Scientist: How does the starting nanobody sit on its target, a YwqK family antitoxin from Myxococcia?
Target sequence: MARWLSLLALAALIGCDKDCPPGTTLFKGRDKLVGRHVEVCARNGSIGRHGLYKEFYDSAGKHLARKGEYKEDQPFGLFVTYDAKGKVDAVECFDATGKRVWKDGKAKDETAGGRACL
Starting nanobody, numbered sequentially: EVQLVESGGGLVQTGGSLRLSCTASGSTISTYAMGWYRQVPGTQYELVAGISTDGSTNYEDSVKGRFTISRDNAKNTLYLQMNSLKPEDTGMYYCAGLSSERGELSWGQGTQVTVSS

Predicted structure:
Amino acid sequence: MARWLSLLALAALIGCDKDCPPGTTLFKGRDKLVGRHVEVCARNGSIGRHGLYKEFYDSAGKHLARKGEYKEDQPFGLFVTYDAKGKVDAVECFDATGKRVWKDGKAKDETAGGRACL
Amino acid sequence: EVQLVESGGGLVQTGGSLRLSCTASGSTISTYAMGWYRQVPGTQYELVAGISTDGSTNYEDSVKGRFTISRDNAKNTLYLQMNSLKPEDTGMYYCAGLSSERGELSWGQGTQVTVSS
């Protein structure tokens, strides 16, 4: 089973991509419920997902399939789905309660044309 | 690696009770954050109950007061006591574990819970 511990410096300096927030840790591995390799942040000592979520087509974590963010184990904000060539395929918006409030299944970019997600 | 095996699912009438067990082997769960997830067919998986490494617990709002998560480290076993069951509780229940020290997540194979009217 491929396991990868990454304690990357959490990147206030990177600005565009979120790393795991303070008080959380990045976990990597195959998520049996999703059926793919994932990289997910969870609060230290807790099973609750909180922060960055990435899901990959491949076990080595090179071909992104989906990314988004969890807040207290609920999806929050924009989730972006990519096709196998790395192009944006869909964007979903989740509200603060984890409910999907819209989906653009023909999205051309990661913001769905700047559509507000609240 | 840790292996998780669930048991205790079954068919029960509304208002009934079940106790799910998740027995771990290959590693001790005392250093794991553990939880129970469920999936109703056609829906996404949801965290039903979690227990942190320090023993603190959290529950999905719909099960609060009816379900109790607990852990027996001596038996290397996680439990979910489910009382006052409703048809909406029907689903496949999975035990999950997360080791902060190793960056690993693990899942059981699931146990079916069916609550009849």

Colleague: The structures and binding effects are all computed, not measured. Binder A33 in CDR1 lies against target S46 and I47, T53 in CDR2 pairs backbones with target G45, and L98 in CDR3 rests on target F27 and I47. From the framework, L47 meets target I47 and D73, while Y45, Y94 and W107 gather around target L33.

Scientist: Take S100G with E104D in CDR3. Both original residues graze target F27, and S100 also target G45. This mutant and the starting design bind about equally: true or false?

Colleague: True, as predicted, so the start remains the running best. The mutant's placement is uncertain, but these marginal contacts may matter little.

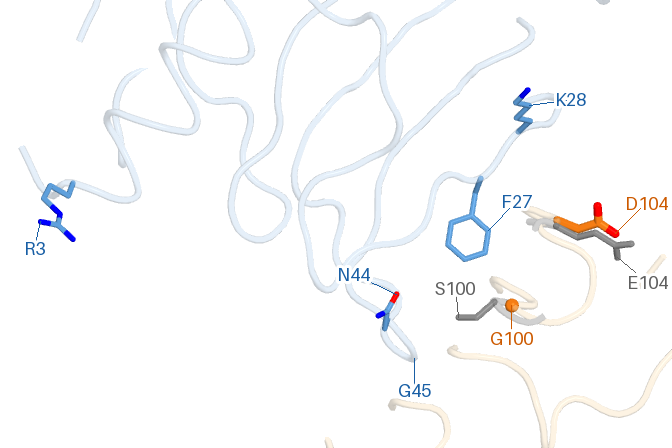
Binder mutations S100G and E104D near target F27 and G45, with old side chains gray, new ones orange and target residues blue. The close-ups each come from a single predicted structure, whose polar contacts are dashed; the text follows the consensus of the predictions, so the two can differ.

Scientist: Would L98K, replacing the leucine on target F27 and I47, compromise the hold?

Colleague: Unlikely; the predicted hold tightens, and this becomes the running best. Lysine keeps both contacts, adds target A42 and hydrogen-bonds to the backbone of target R43 and S46. Its long carbon stem probably packs like leucine while its amine reaches backbone carbonyls.

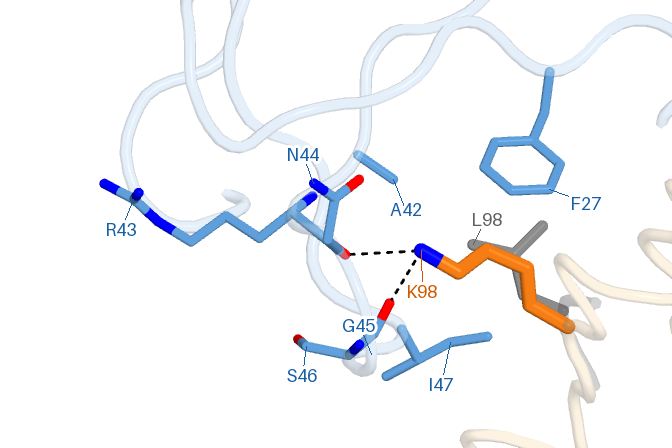
L98K beside target F27, A42, R43, S46 and I47.

Scientist: Should I expect a boost from G35L with K98L? G35 in CDR1 skims target I47, and K98 makes those backbone bonds.

Colleague: No, expect a steep decline, with no reliable pose. Leucine cannot make the lysine's side-chain bonds, and bulk at 35 may crowd target I47.

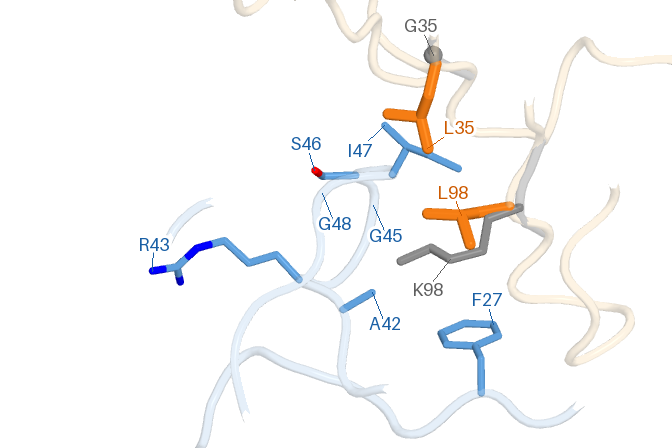
G35L and K98L overlaid on the earlier design's pose, near target F27, S46 and I47.

Scientist: A33I with T53I changes the residues lying on target G45, S46 and I47. Is binding about the same?

Colleague: No, it is predicted to be weaker, and the docking is uncertain. Isoleucine may be too bulky so close to this loop, though either mutation could be responsible.

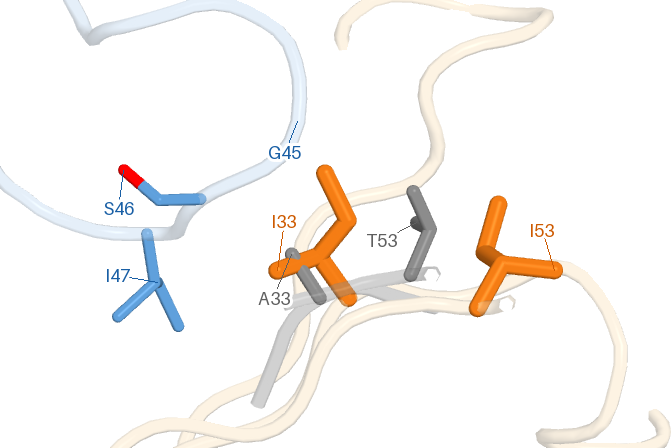
A33I and T53I along target G45, S46 and I47.

Scientist: Would T53I with K98F loosen the grip? T53 pairs with target G45, and K98 bonds to the target backbone nearby.

Colleague: Yes, the prediction is a looser grip. No clear pose emerges, and this pair alone cannot tell us which mutation costs more.

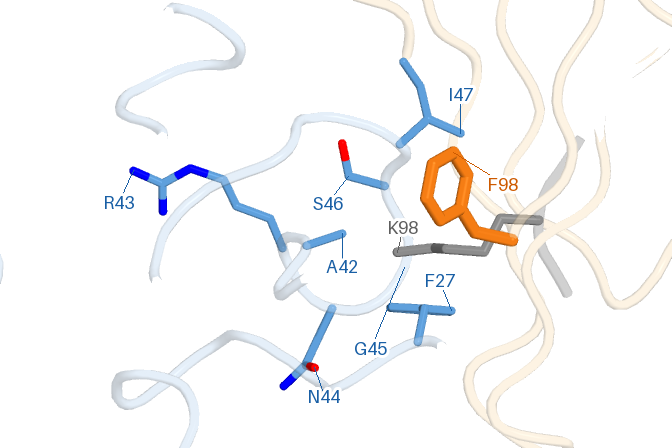
K98F near target F27, R43 and S46.

Scientist: Does K98F alone improve binding? The lysine also lies against target F27, a possible partner for an aromatic ring.

Colleague: No, expect a decline, again without a dependable pose. The ring presumably cannot replace the amine's hydrogen bonds. That could also account for the previous mutant without involving T53I.

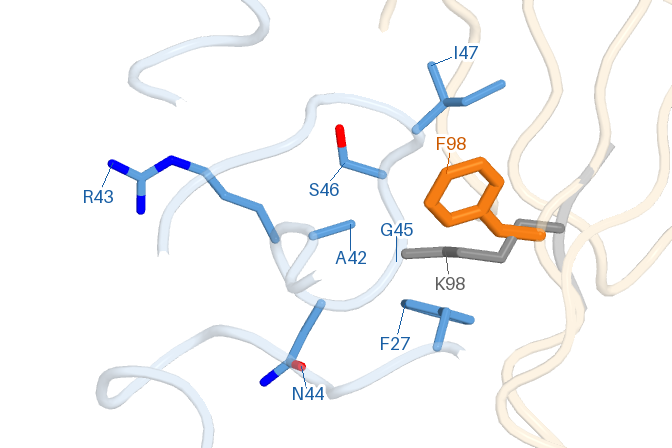
K98F among target F27, A42 and I47.

Scientist: In CDR3, S100 brushes target F27, and L105 brushes target F27 and V40. I claim S100K with L105M leaves binding about equal.

Colleague: False; predicted binding improves, giving a new running best. K100 reaches target T25 and N44, M105 lies along target F27, K28 and G29, and binder Y45 gains target V34. Longer, flexible side chains seem to close gaps, though neither earns the credit alone.

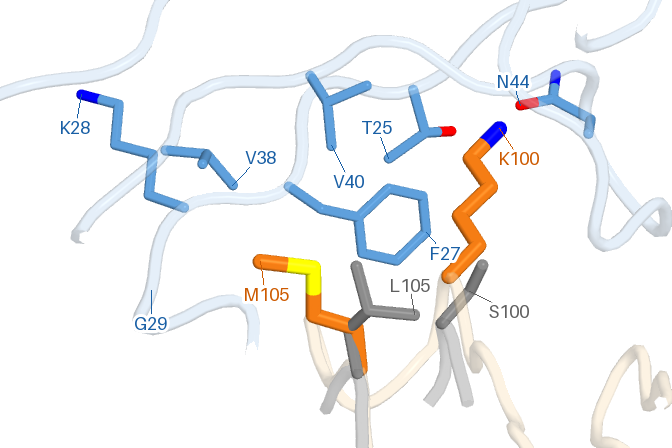
S100K and L105M near target T25, F27, K28, G29 and N44.

Scientist: Would S52K with E104I compromise the hold? S52 in CDR2 just reaches target G45 and S46, and E104 target F27.

Colleague: Yes, severely, in the prediction, and the placement becomes unclear. Lysine may not fit beside the loop, or may dislike the target's positive charges, but E104I could contribute too.

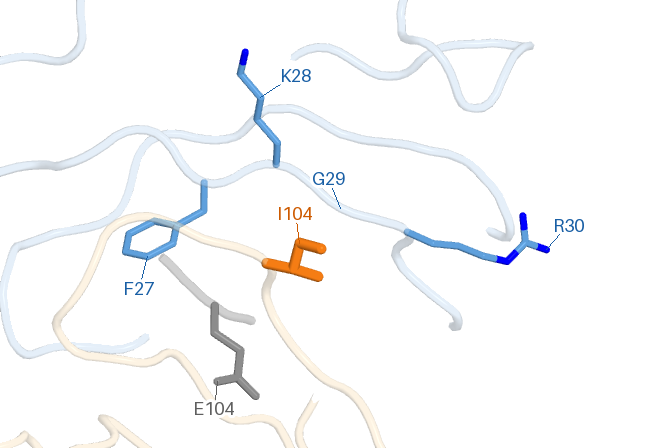
E104I near target F27, K28 and R30.

Scientist: Should G50N with G103P boost binding? G50 in CDR2 is in light contact with target I47, and G103 in CDR3 with target F27.

Colleague: No, a decline is expected. Both new residues only graze the target. M105 gains target I47, but A33 loses it, and K98 loses target A42 and a backbone bond it had been making to I47. Proline may bend CDR3 unhelpfully.

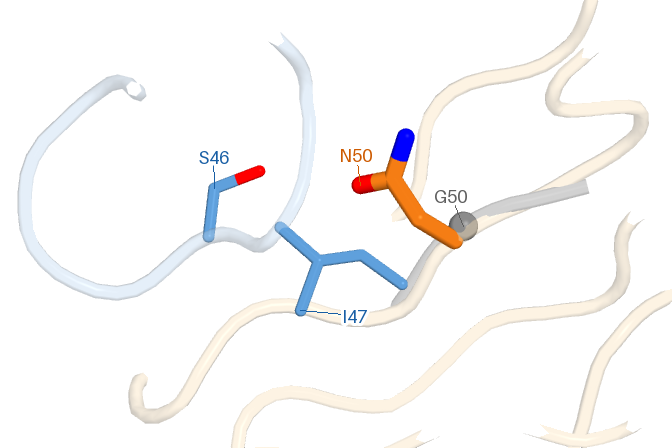
G50N beside target S46 and I47.

Scientist: T53R with G103A changes the partner of target G45 and that same glycine by target F27. About equal: true or false?

Colleague: False; the mutant is predicted to bind worse. R53 keeps the backbone pairing, which needs no particular side chain, and A103 makes only faint contacts. K98 shifts its bond from target I47 to S46 and stops packing on A42 and I47, while M105 gains I47. That rearrangement may be the cost.

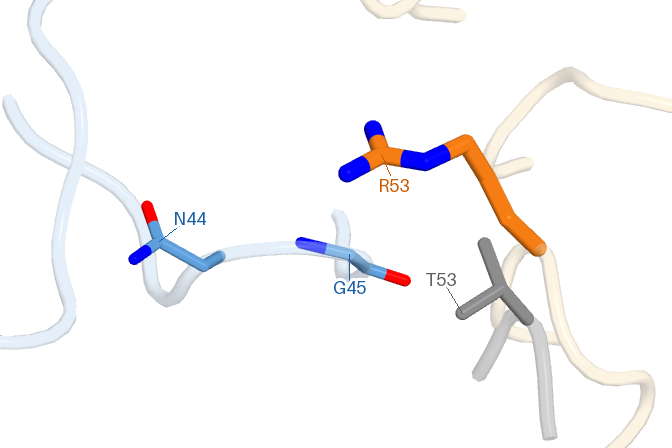
T53R beside target N44 and G45.

Scientist: Would G50N with M105V weaken the hold? G50 skims target I47, and M105 covers target F27, K28 and G29.

Colleague: Unlikely; the modelled hold is far tighter, making this the running best. The nanobody shifts: N50 and V105 both rest on target I47, and N50 hydrogen-bonds to target D73. Binder Y37 gains target D73, Q44 gains target R66, and T53 adds a bond to target G45. These apparently outweigh losing binder Y45's bond to target D31, L47's contact with target I47 and K98's with target F27. G50N was also in a weaker mutant, so its value seems to depend on context.

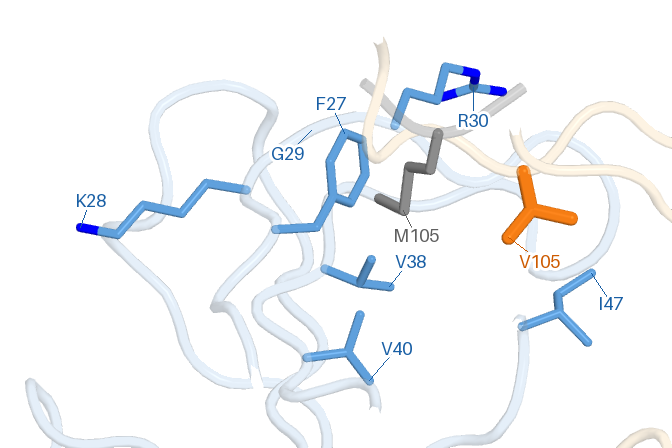
M105V near target F27, K28, G29 and I47.

Scientist: Should I expect a gain from G97N with K98N? G97 in CDR3 grazes target I47, while K98 lies on it and bonds to the backbone of target S46.

Colleague: No, expect a large drop, with no trustworthy pose. Asparagine is probably too short to do the lysine's job, and position 97 may lack room for a side chain.

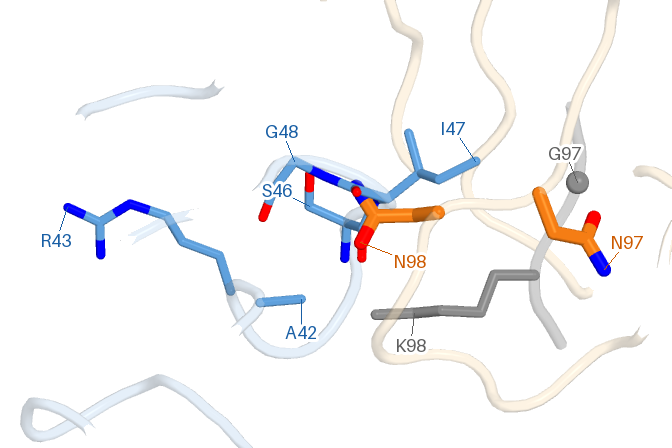
G97N and K98N overlaid on the earlier design's pose, near target S46 and I47.

Scientist: A33 sits on target S46 and I47, and N50 bonds to target D73. Does A33S with N50E bind about equally?

Colleague: No, predicted binding is much weaker, and the pose is unresolved. Glutamate would plausibly repel target D73, and serine puts a polar group against nonpolar I47.

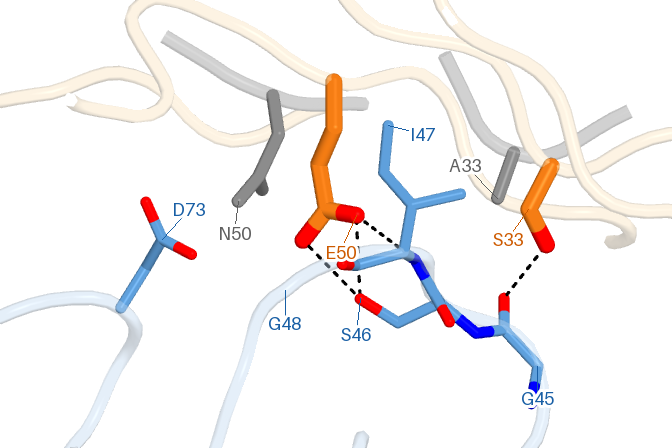
A33S and N50E near target S46, I47 and D73.

Scientist: Would S52A with K98G compromise the hold? S52 now rests on target S46, whose backbone K98 binds.

Colleague: Yes, a large loss is predicted. A52 keeps its contact, but G98 loses the bond and only grazes target I47. A33 and N50 also lose I47, and binder Q44 loses target R66. Removing the lysine looks the likelier cause.

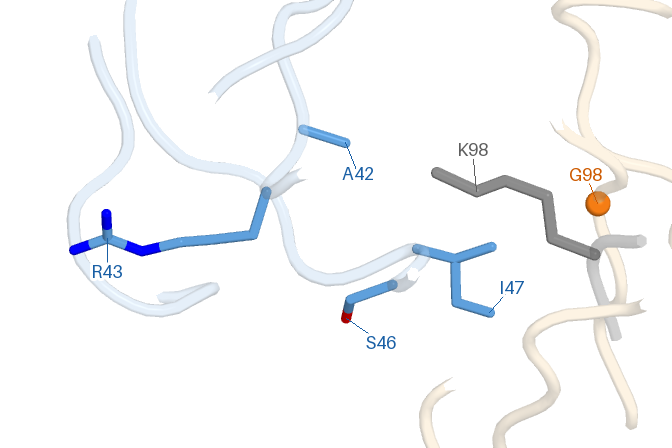
S52A's partner mutation K98G beside target R43, S46 and I47.

Scientist: Should S99R with G103P help? S99 in CDR3 has no lasting target contact, and G103 brushes target F27.

Colleague: No, expect a sharp decline. R99 finds no steady partner, while P103 settles on target F27 and binder W107 gains target K32. The contacts don't explain the loss, though proline could strain CDR3.

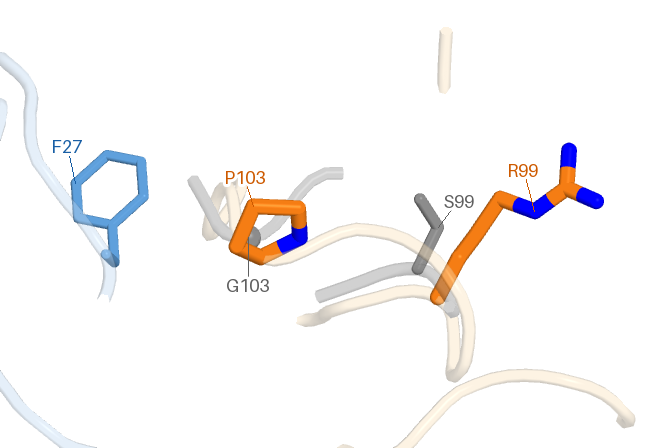
S99R and G103P with target F27.

Scientist: N50D with S52Y replaces the residues on target I47, D73 and S46. Binding stays about equal: true or false?

Colleague: False; it is computed to be far worse, with no convincing pose. Aspartate swaps a hydrogen-bond donor for a negative charge facing target D73, and tyrosine may crowd the loop.

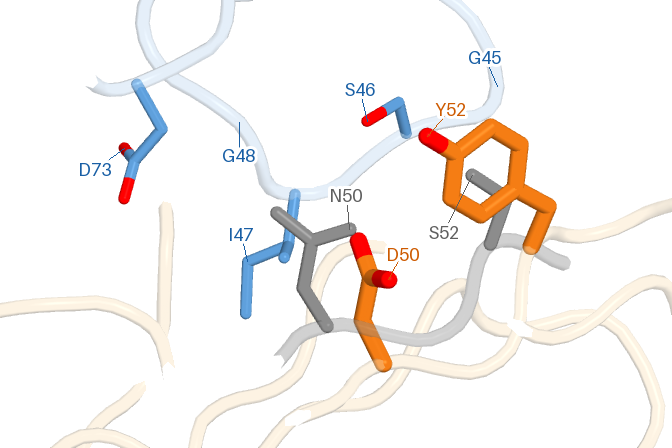
N50D and S52Y near target S46, I47 and D73.

Scientist: Which design is best overall?

Colleague: The one carrying G50N, L98K, S100K and L105V. It is predicted to bind far better than the start, with a confidently modelled interface.
Final sequence: EVQLVESGGGLVQTGGSLRLSCTASGSTISTYAMGWYRQVPGTQYELVANISTDGSTNYEDSVKGRFTISRDNAKNTLYLQMNSLKPEDTGMYYCAGKSKERGEVSWGQGTQVTVSS

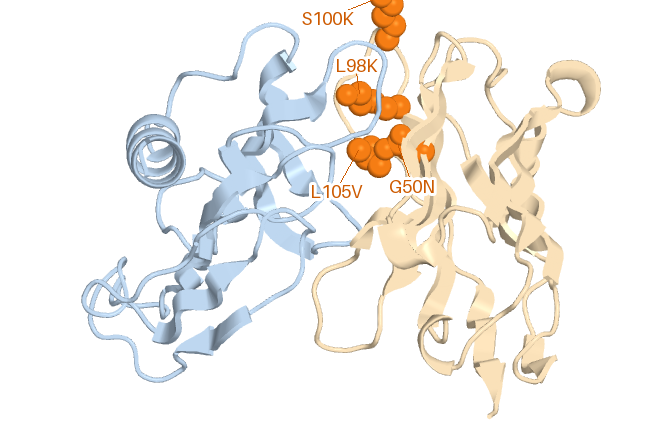
The final complex, with the target pale blue, the binder pale orange and side chains differing from the start as orange spheres.

Scientist: So what does this target want from a binder?

Colleague: The predictions favor a close fit around the target's G45–I47 loop. Binder A33, Y37, N50, K98 and V105 surround I47, while S52 meets S46 and T53 pairs with G45. The clearest preference is lysine at 98, offering both a nonpolar stem and a donor for the target backbone. A neutral amide at 50 appears to suit target D73, with compact, nonpolar valine at 105.

The framework supplies the rest: Y37 bonds to target D73, Y45 to target R49 and W107 to target D31, while Y45, Y94 and W107 enclose target L33.

The predictions disfavor acids at 50, bulk at 33, 35, 52 and 97, and replacing G103. Those mutations all came in pairs, so they are cautions rather than isolated effects.